# Substitutions in an antibody Fv against small, acid-soluble spore protein I

The target is small, acid-soluble spore protein I from Paenibacillaceae: MNITLREAIIQRVTDKNDDELTGIIEDSVGGAEQVLPGLGVLFEIIWQHSEKSAQSQMVTALKEHLA

The starting Fv, numbered sequentially along its heavy (H:) and light (L:) chains, is: VH: QVQLVQSGAEVKKPGSSVKVSCKASGGIIKYYRISWVRQAPGQGLEWMGWIKPSLGKINYAQKFQGRVIITADESSNTAYMELNSLKSEDTAVYYCAKIDRGGLQPDPSEPEYQYNIWGQGTMVTVSS VL: DIVLTQTPLSLPVSLGDQASISCRSSQSLLDSDGDSDLHWYLQKPGQSPKLLIYKASYRFSGVPDRFSGSGSGTDFTLKISRVEAEDLGVYFCSQNRPYKPLTFGAGTKLELK

Backbone model:
Amino acid sequence: MNITLREAIIQRVTDKNDDELTGIIEDSVGGAEQVLPGLGVLFEIIWQHSEKSAQSQMVTALKEHLA
Amino acid sequence: QVQLVQSGAEVKKPGSSVKVSCKASGGIIKYYRISWVRQAPGQGLEWMGWIKPSLGKINYAQKFQGRVIITADESSNTAYMELNSLKSEDTAVYYCAKIDRGGLQPDPSEPEYQYNIWGQGTMVTVSS
Amino acid sequence: DIVLTQTPLSLPVSLGDQASISCRSSQSLLDSDGDSDLHWYLQKPGQSPKLLIYKASYRFSGVPDRFSGSGSGTDFTLKISRVEAEDLGVYFCSQNRPYKPLTFGAGTKLELK
């Protein structure tokens, strides 16, 4: 049975502790283009489970660094 | 494709400092984890530290803490390693290298492209 | 620090021989995905190291299939099924476990008898 991209990325991170999660995120920053969809899946999850104030802070940080 | 090109060989006196440059082409050094690794003549490889400018993170090997300064200049797309208080045992070839662990791709067994790139090396000779 | 011990340190061969190089780690290199953070490099004279095998057993792009890696956790082996002249040089194992200093084995010099 084939799995979706979301399912594949979630499986990759499900058993990782905080240090491992932080590490794979940081290793993905500036990585090959094939890692970007994975960062997208993680951002989607974080966004969906963040409070409105955290969401606003994320948008502010994004806007400040779009040059 | 990405290349790392290092500055030329240097001859230094004990007690002085050396600053080796590592210029990236075909990529943006801000996003790289650049490690510095040295190799004394006839010896193995010794990690000195790394920088990842996009994260504002630098990590130094304990042996070199206090003597090494690793920096990056985004405008020139160049990383630098400066080693102070040189001694004869610091005679070595110094490499910069982009050594990645791979990122968050769906299948970690899939081939990784361009996550392991080494500069050509810079010979630093410390002579009394 | 994670110590990598390579054996042998010198491996004299004739062309066409099979060669086998061992790397033992002082700590497990397993990650949570079941792969091991152990990599093999070849350094030819006057050149920088080149990646051959990553995560213990995966050949890097362009590496001939006569090179193979095996092992998991703490014990690893690099094999060359039929040594060619371009295979001569020094082989290093390396580990890059997260939040640990990057370390290398001492190297194995593959040289003609």

All structures and binding effects described here are computed predictions, not measurements.

## Round 1: H:L104M and H:P108W

Both substitutions fall in CDR-H3. H:Leu104 nestles among the target's Ile9, Arg12, Ile24, Gly38 and Leu42, with a backbone hydrogen bond to Ser28, while H:Pro108 rests on Arg12.

Predicted binding is reduced, so the starting design remains the running best. The variant's placement is too uncertain to read contacts from, and neither substitution can be singled out.

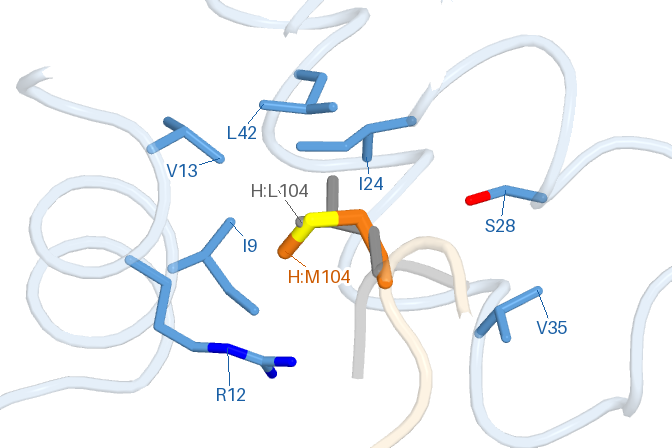
H:L104M, with the old side chain gray, the new one orange, and target residues including Ile9, Ile24 and Leu42 blue. Only one of the repeated predictions is pictured each time, with dashes for its possible hydrogen bonds; the description keeps to bonds found in a majority of the models.

## Round 2: H:Y31Q

H:Tyr31, in CDR-H1, lies against Gly30 in a target loop.

Glutamine improves predicted binding and is carried forward. It only grazes Gly30, but elsewhere H:Leu104 trades Ile9 for Ser28 and Leu39, and L:Ser32 moves its hydrogen bond from Lys16 to the Asp15 backbone. Removing the ring may let the Fv settle differently.

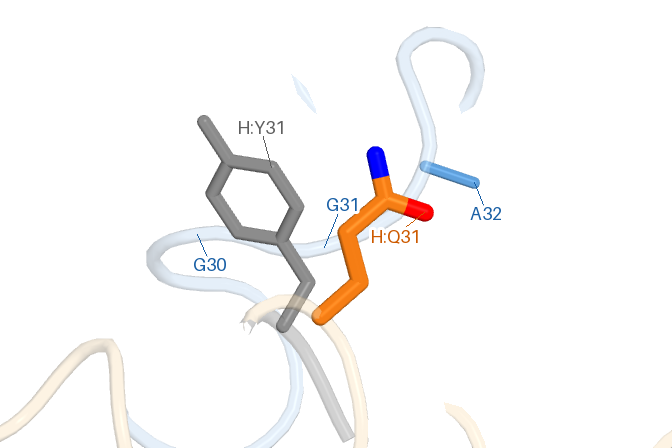
H:Y31Q beside target Gly30, Gly31 and Ala32, with the old binder overlaid on the new pose.

## Round 3: L:Y99I

In the running best, L:Tyr99 of CDR-L3 covers Asp19, Thr22 and Gly23 on a target helix and hydrogen-bonds to Glu26.

Predicted binding is essentially unchanged, and tyrosine stays. Isoleucine still meets Asp19 and Thr22, suggesting that the ring's further reach to Gly23 and Glu26 adds little.

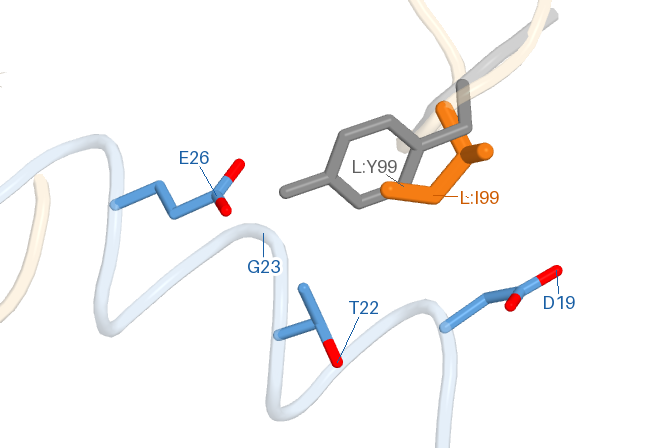
L:Y99I with target Asp19, Thr22, Gly23 and Glu26.

## Round 4: H:K57R and H:E112I

H:Lys57, in CDR-H2, leans on Glu26 and forms a salt bridge with it. H:Glu112, in CDR-H3, has no lasting contact with the target.

The pair leaves predicted binding about unchanged and is set aside. Arginine preserves the salt bridge and isoleucine stays clear of the target, so either positive side chain seems able to serve Glu26.

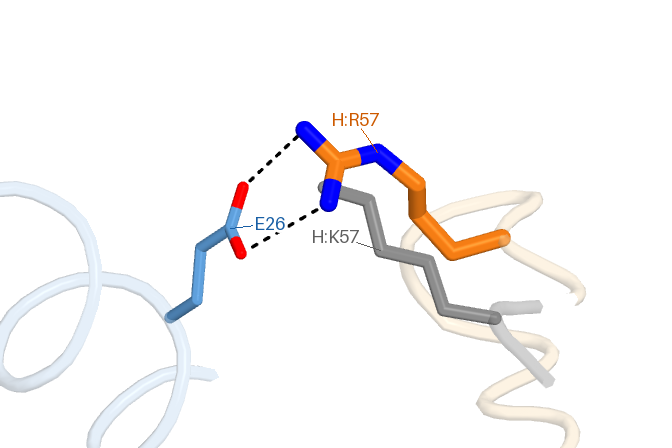
H:K57R with target Glu26.

## Round 5: H:G103T and H:D107W

Within CDR-H3, H:Gly103 hydrogen-bonds to Arg12 through its backbone, and H:Asp107 does not consistently reach the target.

Predicted binding is improved, and both substitutions enter the running best. Threonine keeps the backbone bond and adds contact with Ser28, while tryptophan lies over Leu5 and Ala8. Covering that nonpolar helix surface plausibly outweighs the lost salt bridges from H:Arg101 to Asp27 and L:Asp33 to Lys16, though the credit cannot be divided between the two changes.

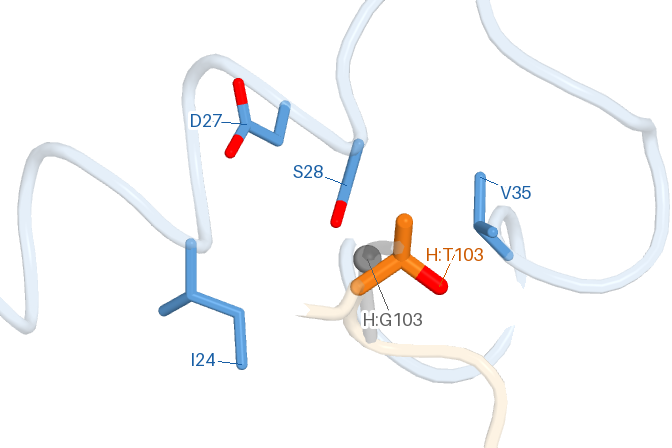
H:G103T with target Ile24, Asp27, Ser28 and Val35.

## Round 6: H:P108W

This substitution now comes alone, at a point where H:Pro108 only brushes Arg12.

With predicted binding effectively unchanged, proline stays. The new tryptophan reaches Leu5 and Ala8, but H:Trp107 loses Ala8 and H:Pro106 loses Ile9, so the ring seems merely to take over from its neighbors. This tolerance casts suspicion on H:L104M in round 1, although the surrounding design has since changed.

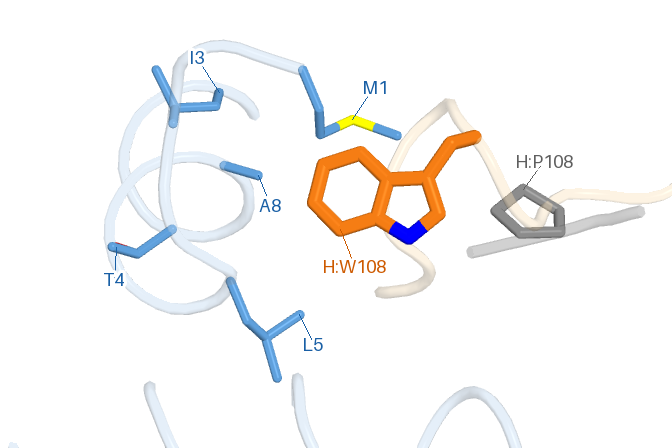
H:P108W near target Ile3, Leu5 and Ala8, with the old binder overlaid on the new pose.

## Round 7: H:G102H

H:Gly102, in CDR-H3, makes only glancing contact with Ile24 and Asp27.

Histidine reduces predicted binding and is dropped. It sits against Ile24 without gaining a hydrogen bond, and H:Leu104 loses a contact with Ile25. The rigid ring may fit awkwardly here, disturbing the loop without satisfying its own polar atoms.

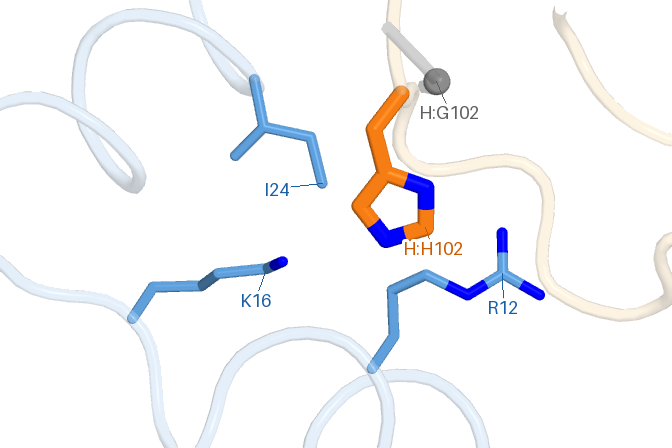
H:G102H with target Arg12, Lys16 and Ile24.

## Round 8: L:R97Y

L:Arg97, in CDR-L3, forms a salt bridge with Glu20.

Predicted binding is reduced, so arginine is retained. Tyrosine finds no stable partner, L:Pro98 comes away from Asp19 and Glu20, and L:Tyr99 loses a hydrogen bond to the Thr22 backbone. The charge pair probably holds this loop against the acidic helix.

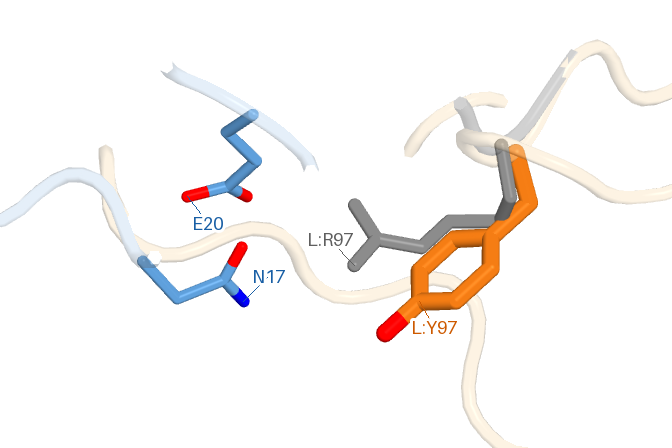
L:R97Y with target Asn17 and Glu20.

## Round 9: H:S54A

H:Ser54, in CDR-H2, touches Gly30 and hydrogen-bonds to the backbone of Val29.

Alanine leaves predicted binding roughly unchanged and is not adopted. It keeps the Gly30 contact without the hydrogen bond, which may be worth little because water can satisfy the same groups.

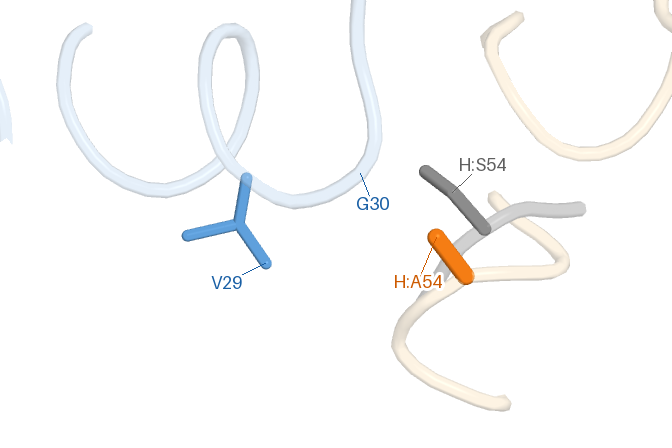
H:S54A with target Val29 and Gly30.

## Round 10: H:G102Q and L:Y99Q

H:Gly102 still just skims Ile24 and Asp27. L:Tyr99 spans Asp19, Thr22 and Gly23, hydrogen-bonding to Glu26 and the Thr22 backbone.

Together the substitutions improve predicted binding, and both are kept. H:Gln102 lies along Arg12 and Ile24 and hydrogen-bonds to Lys16, a partner that the flexible amide may reach more easily than histidine could. L:Gln99 retains only Asp19 and Thr22. An unfavorable approach of L:Asp31 to Glu20 also disappears. Neither substitution is tested alone, so the gain belongs to the pair.

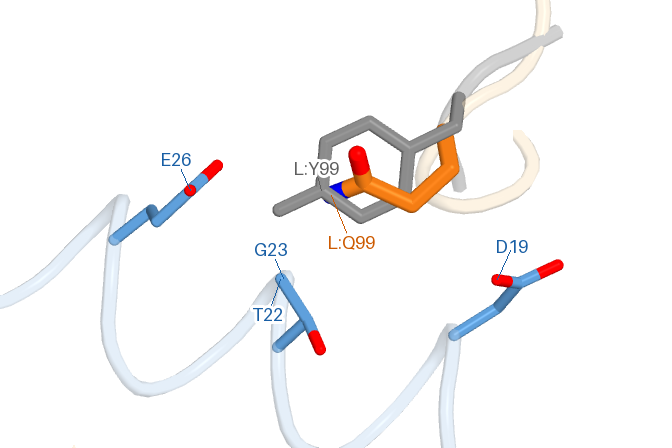
L:Y99Q with target Asp19, Thr22, Gly23 and Glu26.

## Round 11: H:L104F and H:P108D

H:Leu104 now occupies a pocket lined by Ile24, Ile25, Ser28, Gly38, Leu39 and Leu42, while H:Pro108 is in faint contact with Arg12.

Predicted binding is reduced, and the running best stands. Phenylalanine adds Ile9, Val13 and Val35 but loses its packing against Ile25 and Ser28, and aspartate forms no salt bridge with Arg12. H:Gln105 and H:Pro106 also shift their contacts. Either the larger ring or the loss of proline's rigidity could be unsettling the loop.

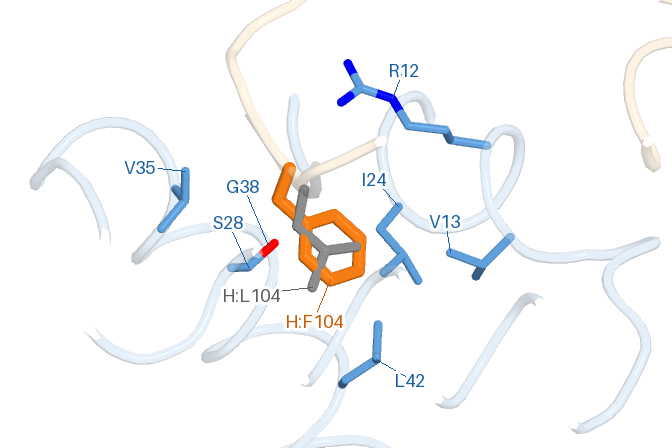
H:L104F amid target residues including Val13, Ile24, Val35 and Leu42.

## Round 12: H:Q31Y and H:L55S

H:Gln31 now rests on Gly31 of the target, and H:Leu55, in CDR-H2, covers Glu26 and Val29.

This combination reduces predicted binding and is discarded. The restored tyrosine meets Gly31 and Ala32, while serine falls short of the target. Losing leucine's nonpolar cover is a plausible cost, but round 2 also favored glutamine over tyrosine, so both changes may contribute.

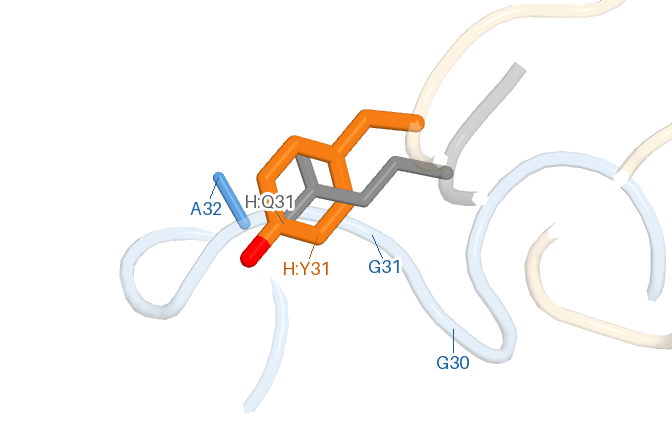
H:Q31Y with target Gly30, Gly31 and Ala32.

## Round 13: H:L104V

H:Leu104 stretches across its pocket, from Ile24, Ile25 and Ser28 to Gly38, Leu39 and Leu42.

With valine, predicted binding is reduced, so leucine remains. The backbone bond to Ser28 survives, but the shorter side chain packs only against the Gly38, Leu39 and Leu42 wall. It probably leaves the pocket underfilled, and this time no second substitution clouds the comparison.

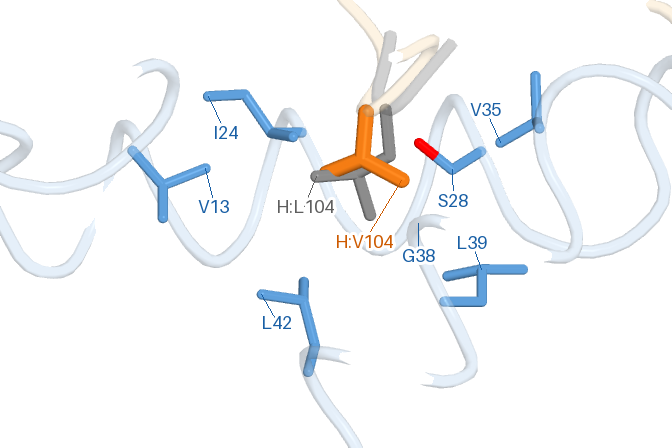
H:L104V amid target residues including Ile24, Ser28, Leu39 and Leu42.

## Round 14: H:T103M

H:Thr103 engages the target through its backbone hydrogen bond to Arg12.

Predicted binding is sharply reduced, and threonine stays. Methionine keeps the bond and extends over Arg12, Lys16 and Ile24, the very residues that H:Gln102 now loses. The long side chain appears to displace its neighbor, sacrificing the hydrogen bond to Lys16.

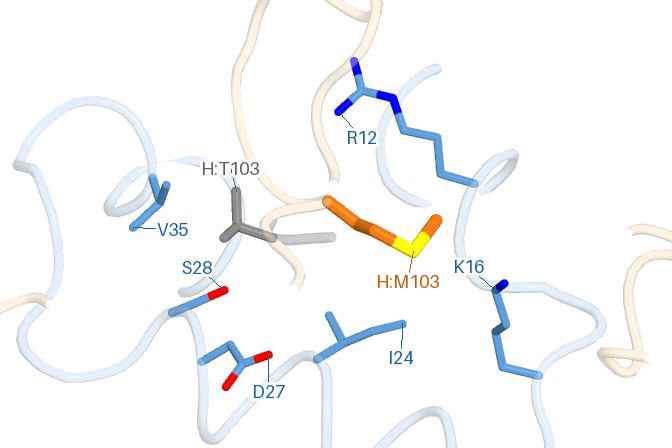
H:T103M with target residues including Arg12, Lys16 and Ile24.

## Round 15: H:P106V

H:Pro106, in CDR-H3, sits against Leu5 and Ile9 on the target's first helix.

Valine improves predicted binding and joins the running best. It keeps Ile9 and exchanges Leu5 for Ala8 and Arg12, while H:Leu104 gives up Ile25. The branched side chain may fit this helix face better, and removing the proline ring may also relax the loop.

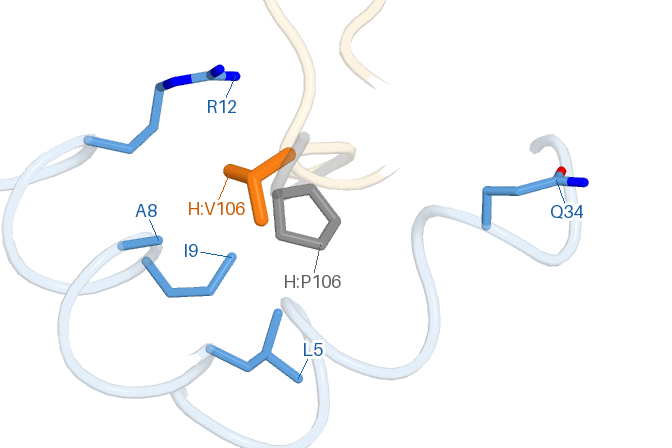
H:P106V with target Leu5, Ala8, Ile9, Arg12 and Gln34.

## Round 16: H:L104Y and L:Q99Y

H:Leu104 contacts Ile24, Ser28, Gly38, Leu39 and Leu42 and keeps its backbone bond to Ser28. L:Gln99 rests on Asp19 and Thr22.

The pair greatly reduces predicted binding and is not kept. L:Tyr99 regains Gly23 and its hydrogen bond to Glu26. H:Tyr104, however, touches only Val13 and Ile24, and the loop's backbone bonds to Ser28 and Arg12 both vanish. A bulky ring with a hydroxyl probably suits this nonpolar pocket poorly, although the two substitutions are not separated.

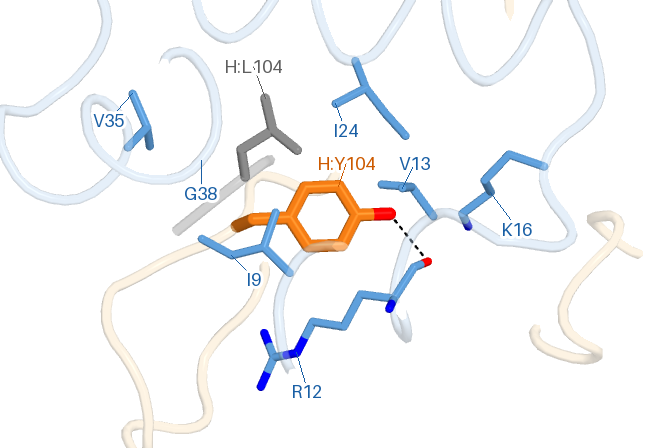
H:L104Y amid target residues including Arg12, Val13, Ile24 and Gly38.

## The resulting design

The best design overall comes from round 15 and carries H:Y31Q, H:G102Q, H:G103T, H:P106V, H:D107W and L:Y99Q. Its predicted binding is greatly improved over the start, and its interface is modeled with confidence.

Its sequence is: VH: QVQLVQSGAEVKKPGSSVKVSCKASGGIIKQYRISWVRQAPGQGLEWMGWIKPSLGKINYAQKFQGRVIITADESSNTAYMELNSLKSEDTAVYYCAKIDRQTLQVWPSEPEYQYNIWGQGTMVTVSS VL: DIVLTQTPLSLPVSLGDQASISCRSSQSLLDSDGDSDLHWYLQKPGQSPKLLIYKASYRFSGVPDRFSGSGSGTDFTLKISRVEAEDLGVYFCSQNRPQKPLTFGAGTKLELK

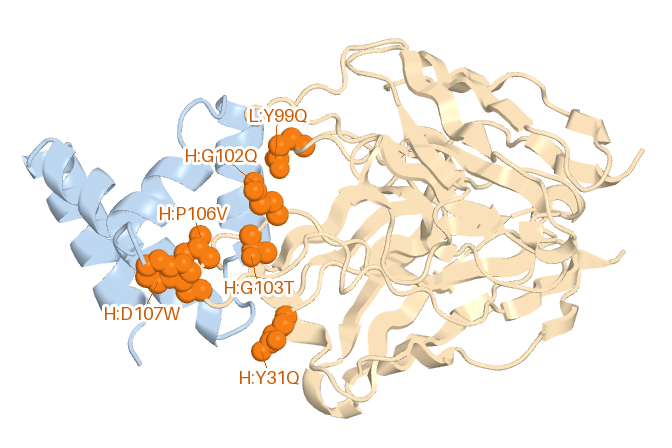
The whole final complex, with the target pale blue, the binder pale orange, and side chains that differ from the start as orange spheres.

## What this target wants from a binder

The predictions favor a CDR-H3 built around H:Leu104, seated among Ile24, Ser28, Gly38, Leu39 and Leu42. Valine there reduces predicted binding, as does every pair containing methionine, phenylalanine or tyrosine at that position. Beside it, the favored design has a compact H:Thr103 bonding to Arg12 through its backbone and a flexible, polar H:Gln102 reaching Lys16. Nonpolar H:Val106 and H:Trp107 cover the surface from Thr4 to Arg12.

Along the target's acidic helix, the models favor positive partners: L:Arg97 for Glu20, lysine or arginine at H:57 for Glu26, and H:Arg33 and H:Arg101 for Asp27, though those last two go untested. Near the target's glycine loop they prefer glutamine to tyrosine at H:31 and, less certainly, leucine at H:55. H:54, H:108 and L:99 tolerate some change.

The predictions argue against resizing H:Leu104, placing histidine at H:102 or a long side chain at H:103, and giving up the charge at L:97. Extra contacts appear to offer little when they come at a neighbor's expense.